# Fitting a nanobody to a helical face of Daxx

How can one small protein surface satisfy both oily and charged partners? This site on human death domain-associated protein 6 (Daxx) posed that problem: its helices presented aromatic and aliphatic side chains beside arginines, a lysine and a glutamate. Covering the first kind could easily disturb the second.

The binder was a nanobody, numbered here sequentially along its chain, as is the target. All structures and outcomes were computed, not measured, with each effect coming from a comparison of predicted interfaces.

Target: GPLGSGKKCYKLENEKLFEEFLELCKMQTADHPEVVPFLYNRQQRAHSLFLASAEFCNILSRVLSRARSRPAKLYVYINELCTVLKAHSAKKKLN

Starting nanobody: EVQLVESGGGLVQAGGSLRLSCVASGITLSGQLTAWYRQPPGNERDWVATIHDDDTEYADSVKGRFTVSRDNAKNTLYLQMNSLEPEDTATYYCWDFNNEIWGQGTLVTVSS

Computed backbone of the complex, before any changes:
């Protein structure tokens, strides 16, 4: 048959994956309590289309897998996610 | 080799101002999640401010008085401290999250 009629919306999946990553951070960054709020605020400012995208789903899945297998590198993965979310930040006016 | 070197600390009267610097070598601060922390004498290290790109966050105790910024050309992180209080007396450290490295610290003493 023809290719699918539209892109799959990953909004709910991505929200779940992001919350899983935040929970991992809460457990492993206790000495830096500002990290989780900073990351959450960055996500709140990102474009809704990106937050619902397959691209973000792939990034979140990769970051979670790496953070679970290499916990000593957690801050590298946090920085990567901060950078990606900033790159898709909504402008200060309404979307 | 990654290194962070703080400077600018000293003795200042309450109500005064100081600007701290943290010069980085071996890494480029642009794009890095970095922060200032402080350790009052005999106490634990407390978070002060965090910067990533042009986004900043501050501890409640310093909001409105302290400003963190970065000069990419000089690869330097700054902490502008205004309206200093004796409770701000501490050794101030910069921190880079990716490399998990502290500077050696710079002492700020605020006298009443």
């Amino acid at each position: 048959g023809p290719l699918g009629s539209g892109k799959k919306c990953y909004k709910l999946e991505n929200e779940k994956l992001f919350e899983e990553f935040l929970e991992l951070c809460k457990m492993q960054t206790a000495d830096h309590p500002e990290v989780v709020p900073f990351l959450y605020n960055r996500q709140q400012r990102a474009h809704s289309l990106f937050l619902a995208s397959a691209e973000f789903c792939n990034i979140l899945s990769r970051v979670l897998s790496r953070a679970r297998s290499r916990p000593a590198k957690l801050y590298v993965y946090i920085n990567e996610l901060c950078t990606v979310l900033k790159a898709h930040s909504a402008k200060k006016k309404l979307n | 080799e990654v290194q962070l070197v703080e400077s600018g600390g000293g003795l200042v009267q309450a109500g005064g101002s100081l600007r701290l610097s943290c010069v980085a070598s071996g890494i480029t601060l642009s794009g890095q999640l970095t922060a200032w922390y402080r350790q009052p004498p005999g106490n634990e290290r407390d978070w002060v401010a965090t910067i990533h790109d042009d986004d900043t966050e501050y501890a409640d105790s310093v909001k409105g008085r302290f400003t963190v910024s970065r000069d990419n050309a000089k690869n330097t992180l700054y902490l502008q401290m205004n309206s200093l209080e004796p409770e701000d007396t501490a050794t101030y450290y910069c921190w880079d999250f990716n490399n998990e490295i502290w500077g050696q610290g710079t002492l700020v003493t605020v006298s009443s």

Each trial modified the current lead, initially this starting sequence. Every replacement was in the binder.

## The CDR1 and CDR2 edges

Trial 1 combined Q32L in CDR1 with D53Q in CDR2. Q32 had grazed the target's N79, while D53 rested against its K86. The modelled interaction got stronger, and this became the current lead. Both new residues kept their predecessors' contacts, so the contacts explained little, and neither replacement could be credited alone.

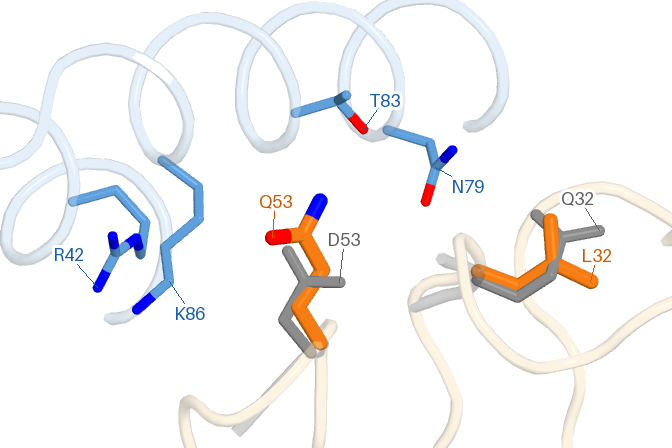
Q32L and D53Q near target N79 and K86, with old side chains gray, new ones orange and target residues blue. These views use one predicted model apiece and draw its polar contacts as dashes; only those that persist from model to model count as bonds in the text.

## CDR3 and the target's H32

Trial 2, F97W, enlarged a CDR3 ring that lay against target H32, V35 and Y75. Predicted affinity fell sharply. The tryptophan left H32 and reached target E34 and F38, while binder N98 lost its packing against N79. The larger ring probably could not sit where phenylalanine had.

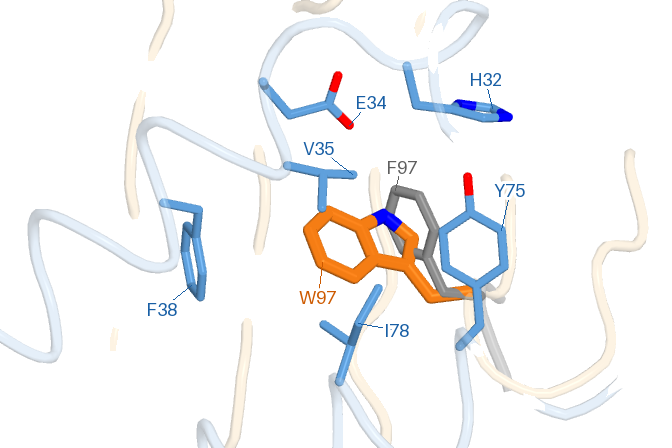
F97W among target H32, E34, V35, F38 and Y75.

Trial 3 paired F97Y, at that same ring, with W95S, replacing a CDR3 tryptophan that also touched target H32. The pair was expected to hurt. Y97 added a hydrogen bond to target E34, but S95 made no lasting contact, and binder Q53, N98 and E100 lost packing. The new bond apparently could not offset the losses, though the blame could not be divided.

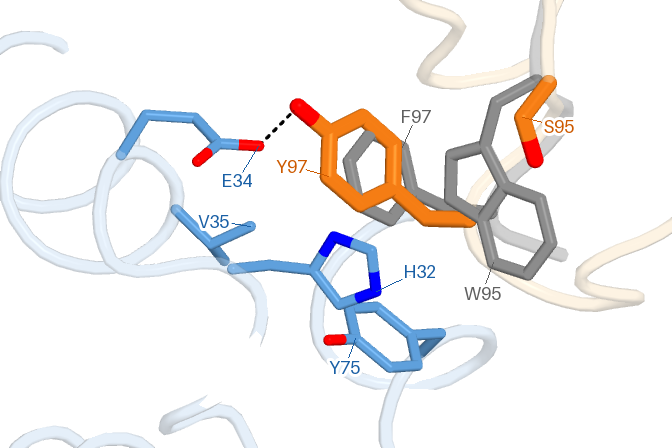
W95S and F97Y near target H32, E34, V35 and Y75.

## Around the target's N79 and C82

In trial 4, H52F replaced a CDR2 histidine that touched target F38, C82 and T83 and hydrogen-bonded to T83. Predicted affinity rose, and the replacement was kept. Phenylalanine retained the packing without the hydrogen bond, suggesting that this largely nonpolar patch valued a hydrophobic ring more than a polar partner.

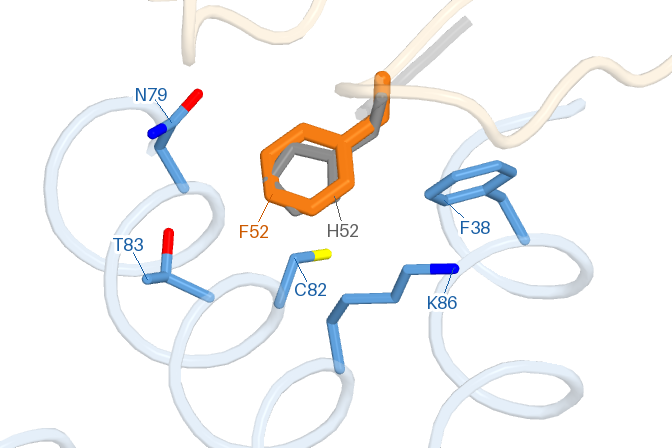
H52F beside target F38, C82 and T83.

Trial 5 made N98V in CDR3, where asparagine had rested on target V76 and N79. By the model, this design was more likely to bind, and it became the current lead. Valine touched the same residues, although binder Y37 lost packing against target E34. A nonpolar side chain was plausibly better company for V76 than an amide, which is costly to strip of water.

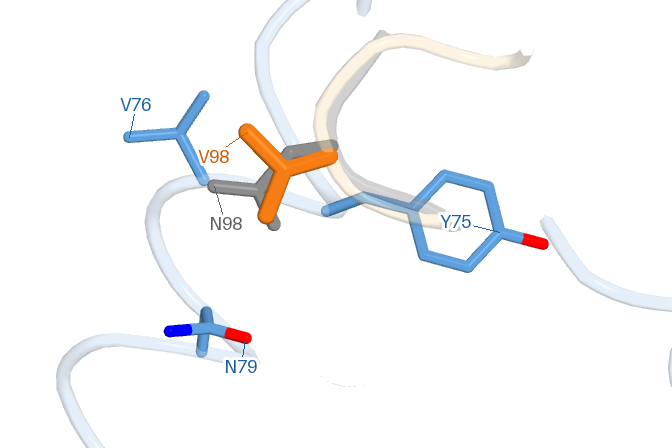
N98V beside target V76 and N79.

Trial 6 tried G31S in CDR1, where glycine's backbone hydrogen-bonded to target N79. Predicted affinity hardly moved, and the lead stood. Serine preserved that bond, which needed no particular side chain.

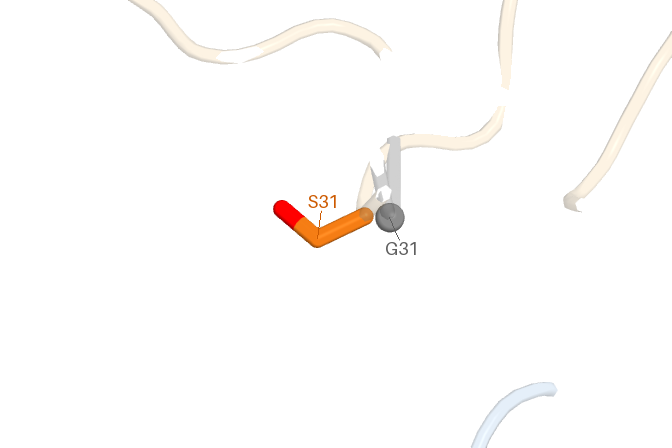
G31S, with no target residue close enough to draw.

In trial 7, L33R replaced a CDR1 leucine that leaned on target F38 and bonded to N79 through its backbone. The modelled interaction got much weaker. The model could no longer place the nanobody reliably, perhaps because a long, charged side chain had no room in this hydrophobic spot.

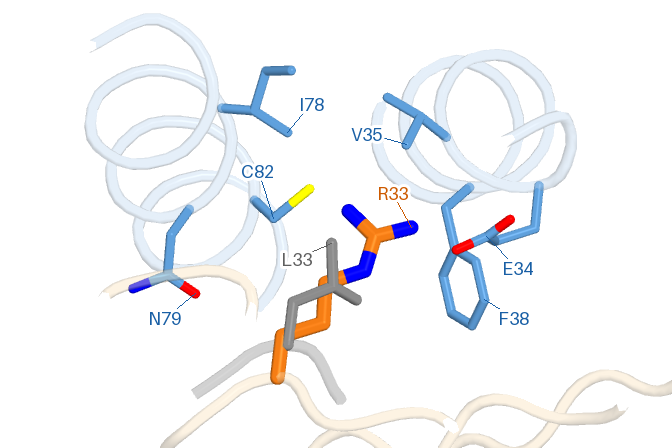
L33R amid target V35, F38, I78, N79 and C82.

Trial 8, F52L, exchanged the ring lying on target F38, C82 and T83 for a branched chain. Predicted affinity dropped. Leucine kept F38 and C82 but missed T83, although binder Y37 regained its packing on E34. Hydrophobicity alone seemed insufficient here without the ring's reach.

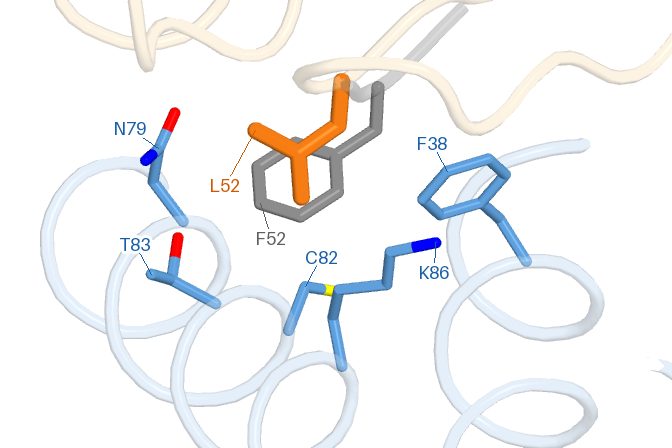
F52L near target F38, C82 and T83.

Trial 9 introduced L32N where leucine only brushed target N79. The model saw little difference, so leucine stayed. Asparagine brushed N79 too, with some packing gained and lost elsewhere, suggesting that this marginal position did not need hydrophobicity.

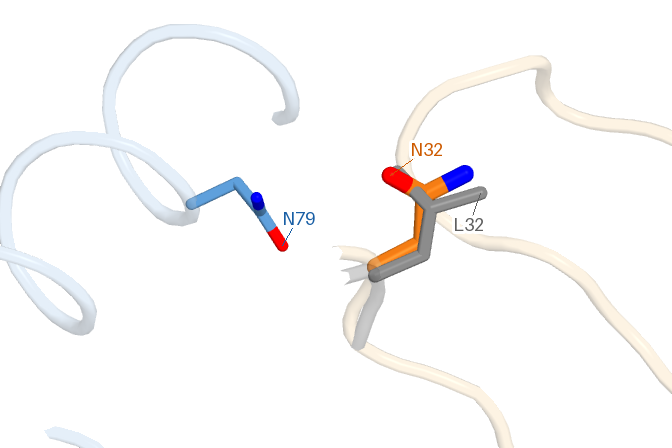
L32N beside target N79.

## Around the target's F38

Trial 10 was T50R, at a small CDR2 residue touching target F38. This was expected to hurt badly. Arginine still met F38, but binder D55 lost its packing on target R42 and K86, and binder E57 lost its own on F38. Extra bulk and positive charge near a basic patch probably unsettled the loop.

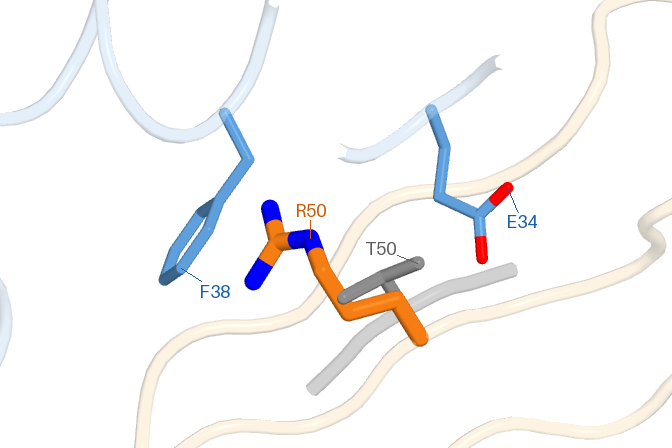
T50R near target E34 and F38.

Trial 11 combined L33I and T50Y, changing two residues that both touched target F38. By the model, binding became far less likely. Yet contacts spread: I33 added packing on target N79 and C82, and Y50 reached E34. Binder F97 shifted from H32 to I78, hinting that crowding had displaced it, though neither replacement was tested alone.

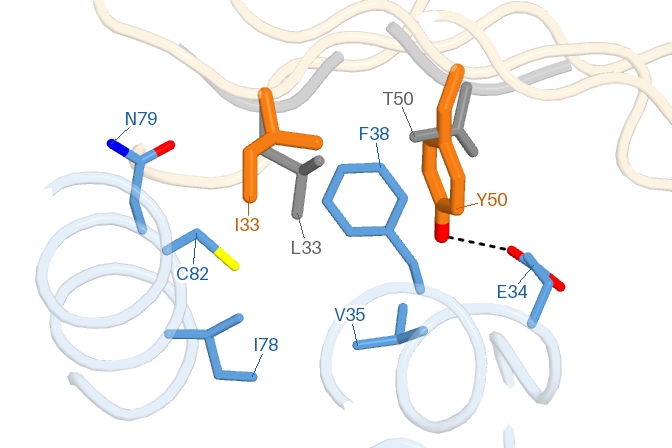
L33I and T50Y around target E34, F38, N79 and C82.

## The basic patch and the rim

Trial 12, Q53Y, put a ring where glutamine rested against target K86. The modelled interaction was essentially unchanged, and glutamine was retained. Tyrosine also lay on K86, its added surface apparently contributing little.

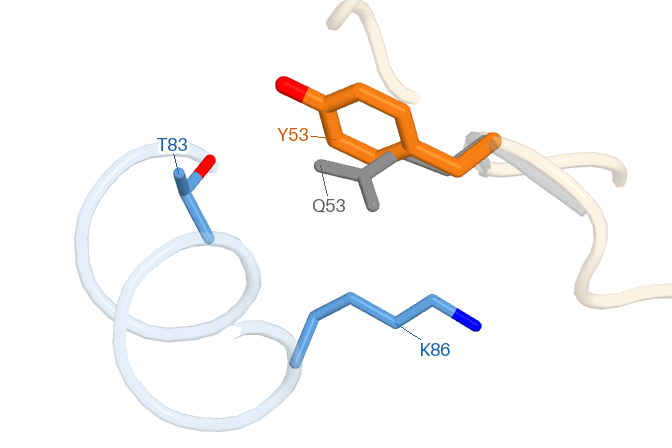
Q53Y near target T83 and K86.

Trial 13 made G31I, at the glycine whose backbone bonded to target N79. Predicted affinity held level, leaving the lead in place. The bond survived, and isoleucine, like serine, added no contact, presumably because it pointed away from the target.

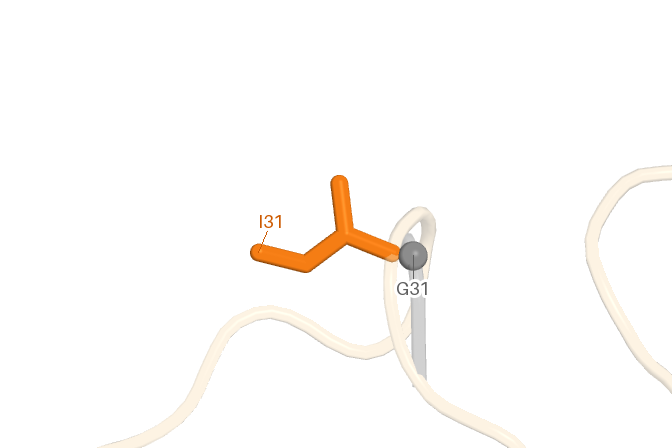
G31I, with no target residue near enough to be shown.

In trial 14, D55E lengthened a CDR2 aspartate that formed salt bridges with target R42, R45 and K86. The modelled interaction weakened. Glutamate kept the same partners, so the contacts offered no explanation. The longer, more flexible chain may have held its charge in a poorer position.

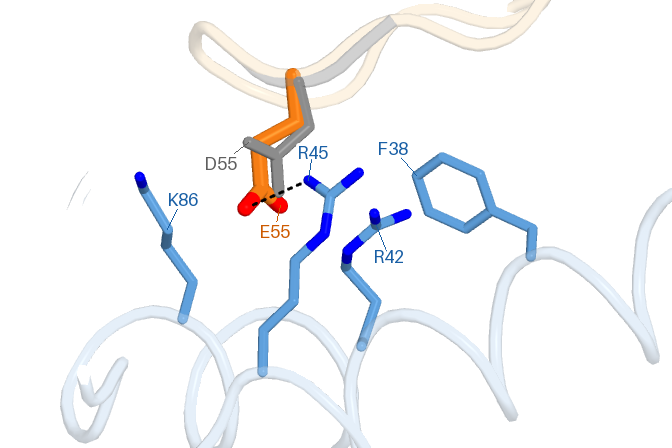
D55E among target R42, R45 and K86.

Trial 15, Q53N, shortened the amide resting on target K86. It was expected neither to help nor to hurt, and was not adopted. Asparagine only skimmed K86, while binder F52 picked up contact with it, possibly compensating.

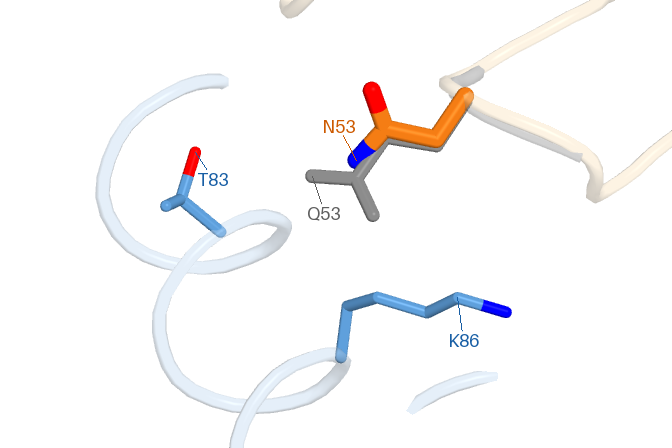
Q53N near target T83 and K86.

Trial 16 brought E100Y to CDR3, where glutamate lay against target Y75. Predicted affinity fell. Tyrosine kept that contact and added a hydrogen bond to the backbone of target A72, which left the decline unexplained. Losing a negative charge near a lysine- and arginine-rich target may have mattered.

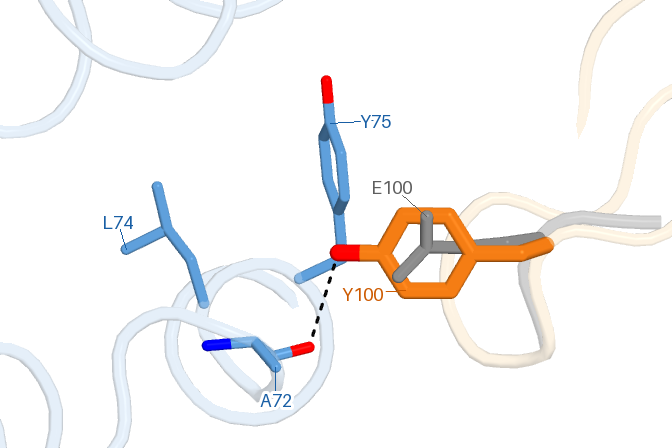
E100Y near target A72 and Y75.

## Nonpolar contacts and their charged border

Trial 17 joined L33T with V98L. The leucine had touched target F38 and bonded through its backbone to N79, while the valine lay on V76 and N79. The model rated this design much less likely to bind and found no trustworthy arrangement for the complex. Weaker hydrophobic packing at position 33, crowding at 98, or both could have been responsible.

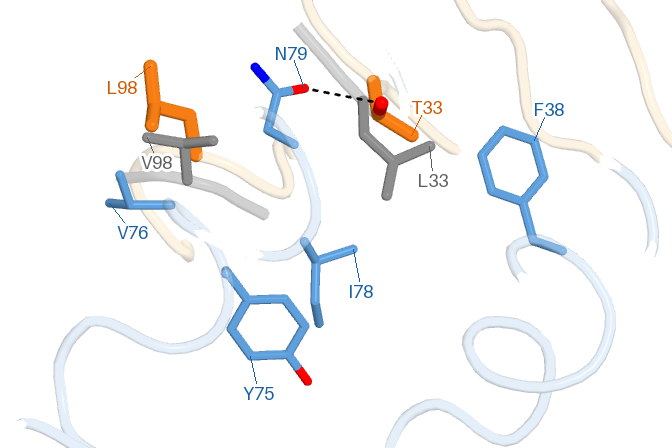
L33T and V98L near target F38, V76 and N79.

In trial 18, E57R reversed the charge of a CDR2 glutamate that touched target F38 and formed salt bridges with R42 and R45. The modelled interaction got weaker. Arginine kept F38, and binder D55 gained contact with it, but position 57's salt bridges vanished. Facing like charges was the likely cost.

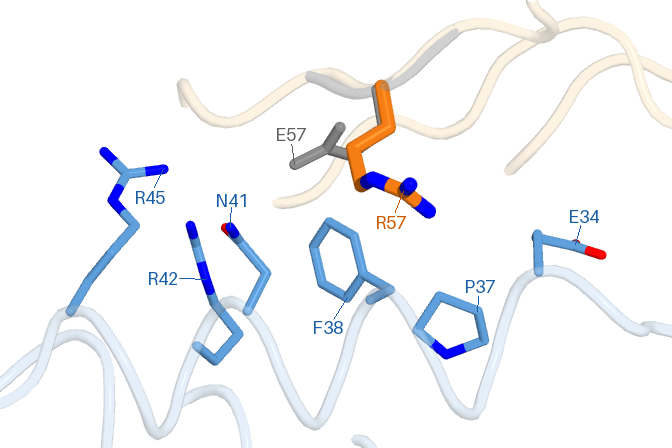
E57R near target F38, R42 and R45.

## The whole interface

The best design was the lead from trial 5, carrying Q32L, H52F, D53Q and N98V. Its predicted binding was far stronger than the starting nanobody's, and its modelled interface was confident.

Final nanobody: EVQLVESGGGLVQAGGSLRLSCVASGITLSGLLTAWYRQPPGNERDWVATIFQDDTEYADSVKGRFTVSRDNAKNTLYLQMNSLEPEDTATYYCWDFVNEIWGQGTLVTVSS

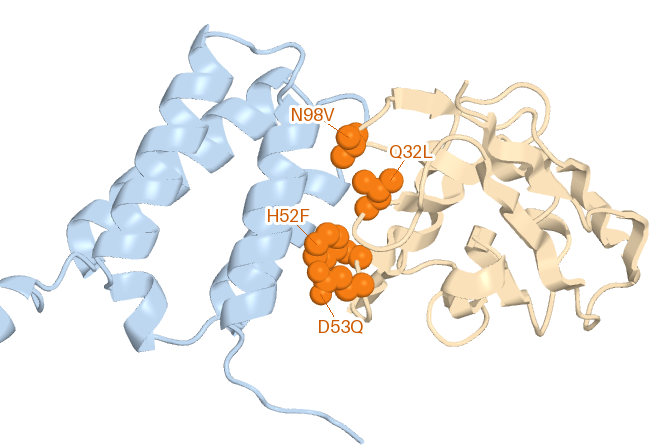
The final complex, with the target pale blue, the binder pale orange and side chains differing from the start as orange spheres.

The predictions favored a closely fitted nonpolar center. On the binder, that meant leucine at 33 and a small threonine at 50 against target F38, phenylalanine at 52 spanning F38, C82 and T83, and valine at 98 against V76. Binder F97 and W95 covered target H32, with F97 also reaching V35 and Y75.

Beside that center, the predictions favored acids: a short aspartate at binder position 55 and glutamate at 57 facing the target's R42, R45 and K86 patch, and glutamate over tyrosine at 100. Positions 31, 32 and 53 tolerated the alternatives tried, with 31 contributing through its backbone.

The predictions argued against arginine at 33, 50 or 57, tryptophan at 97, and leucine at 52. An added hydrogen bond or a wider contact patch did not guarantee a stronger modelled interaction, especially when neighboring contacts were disturbed.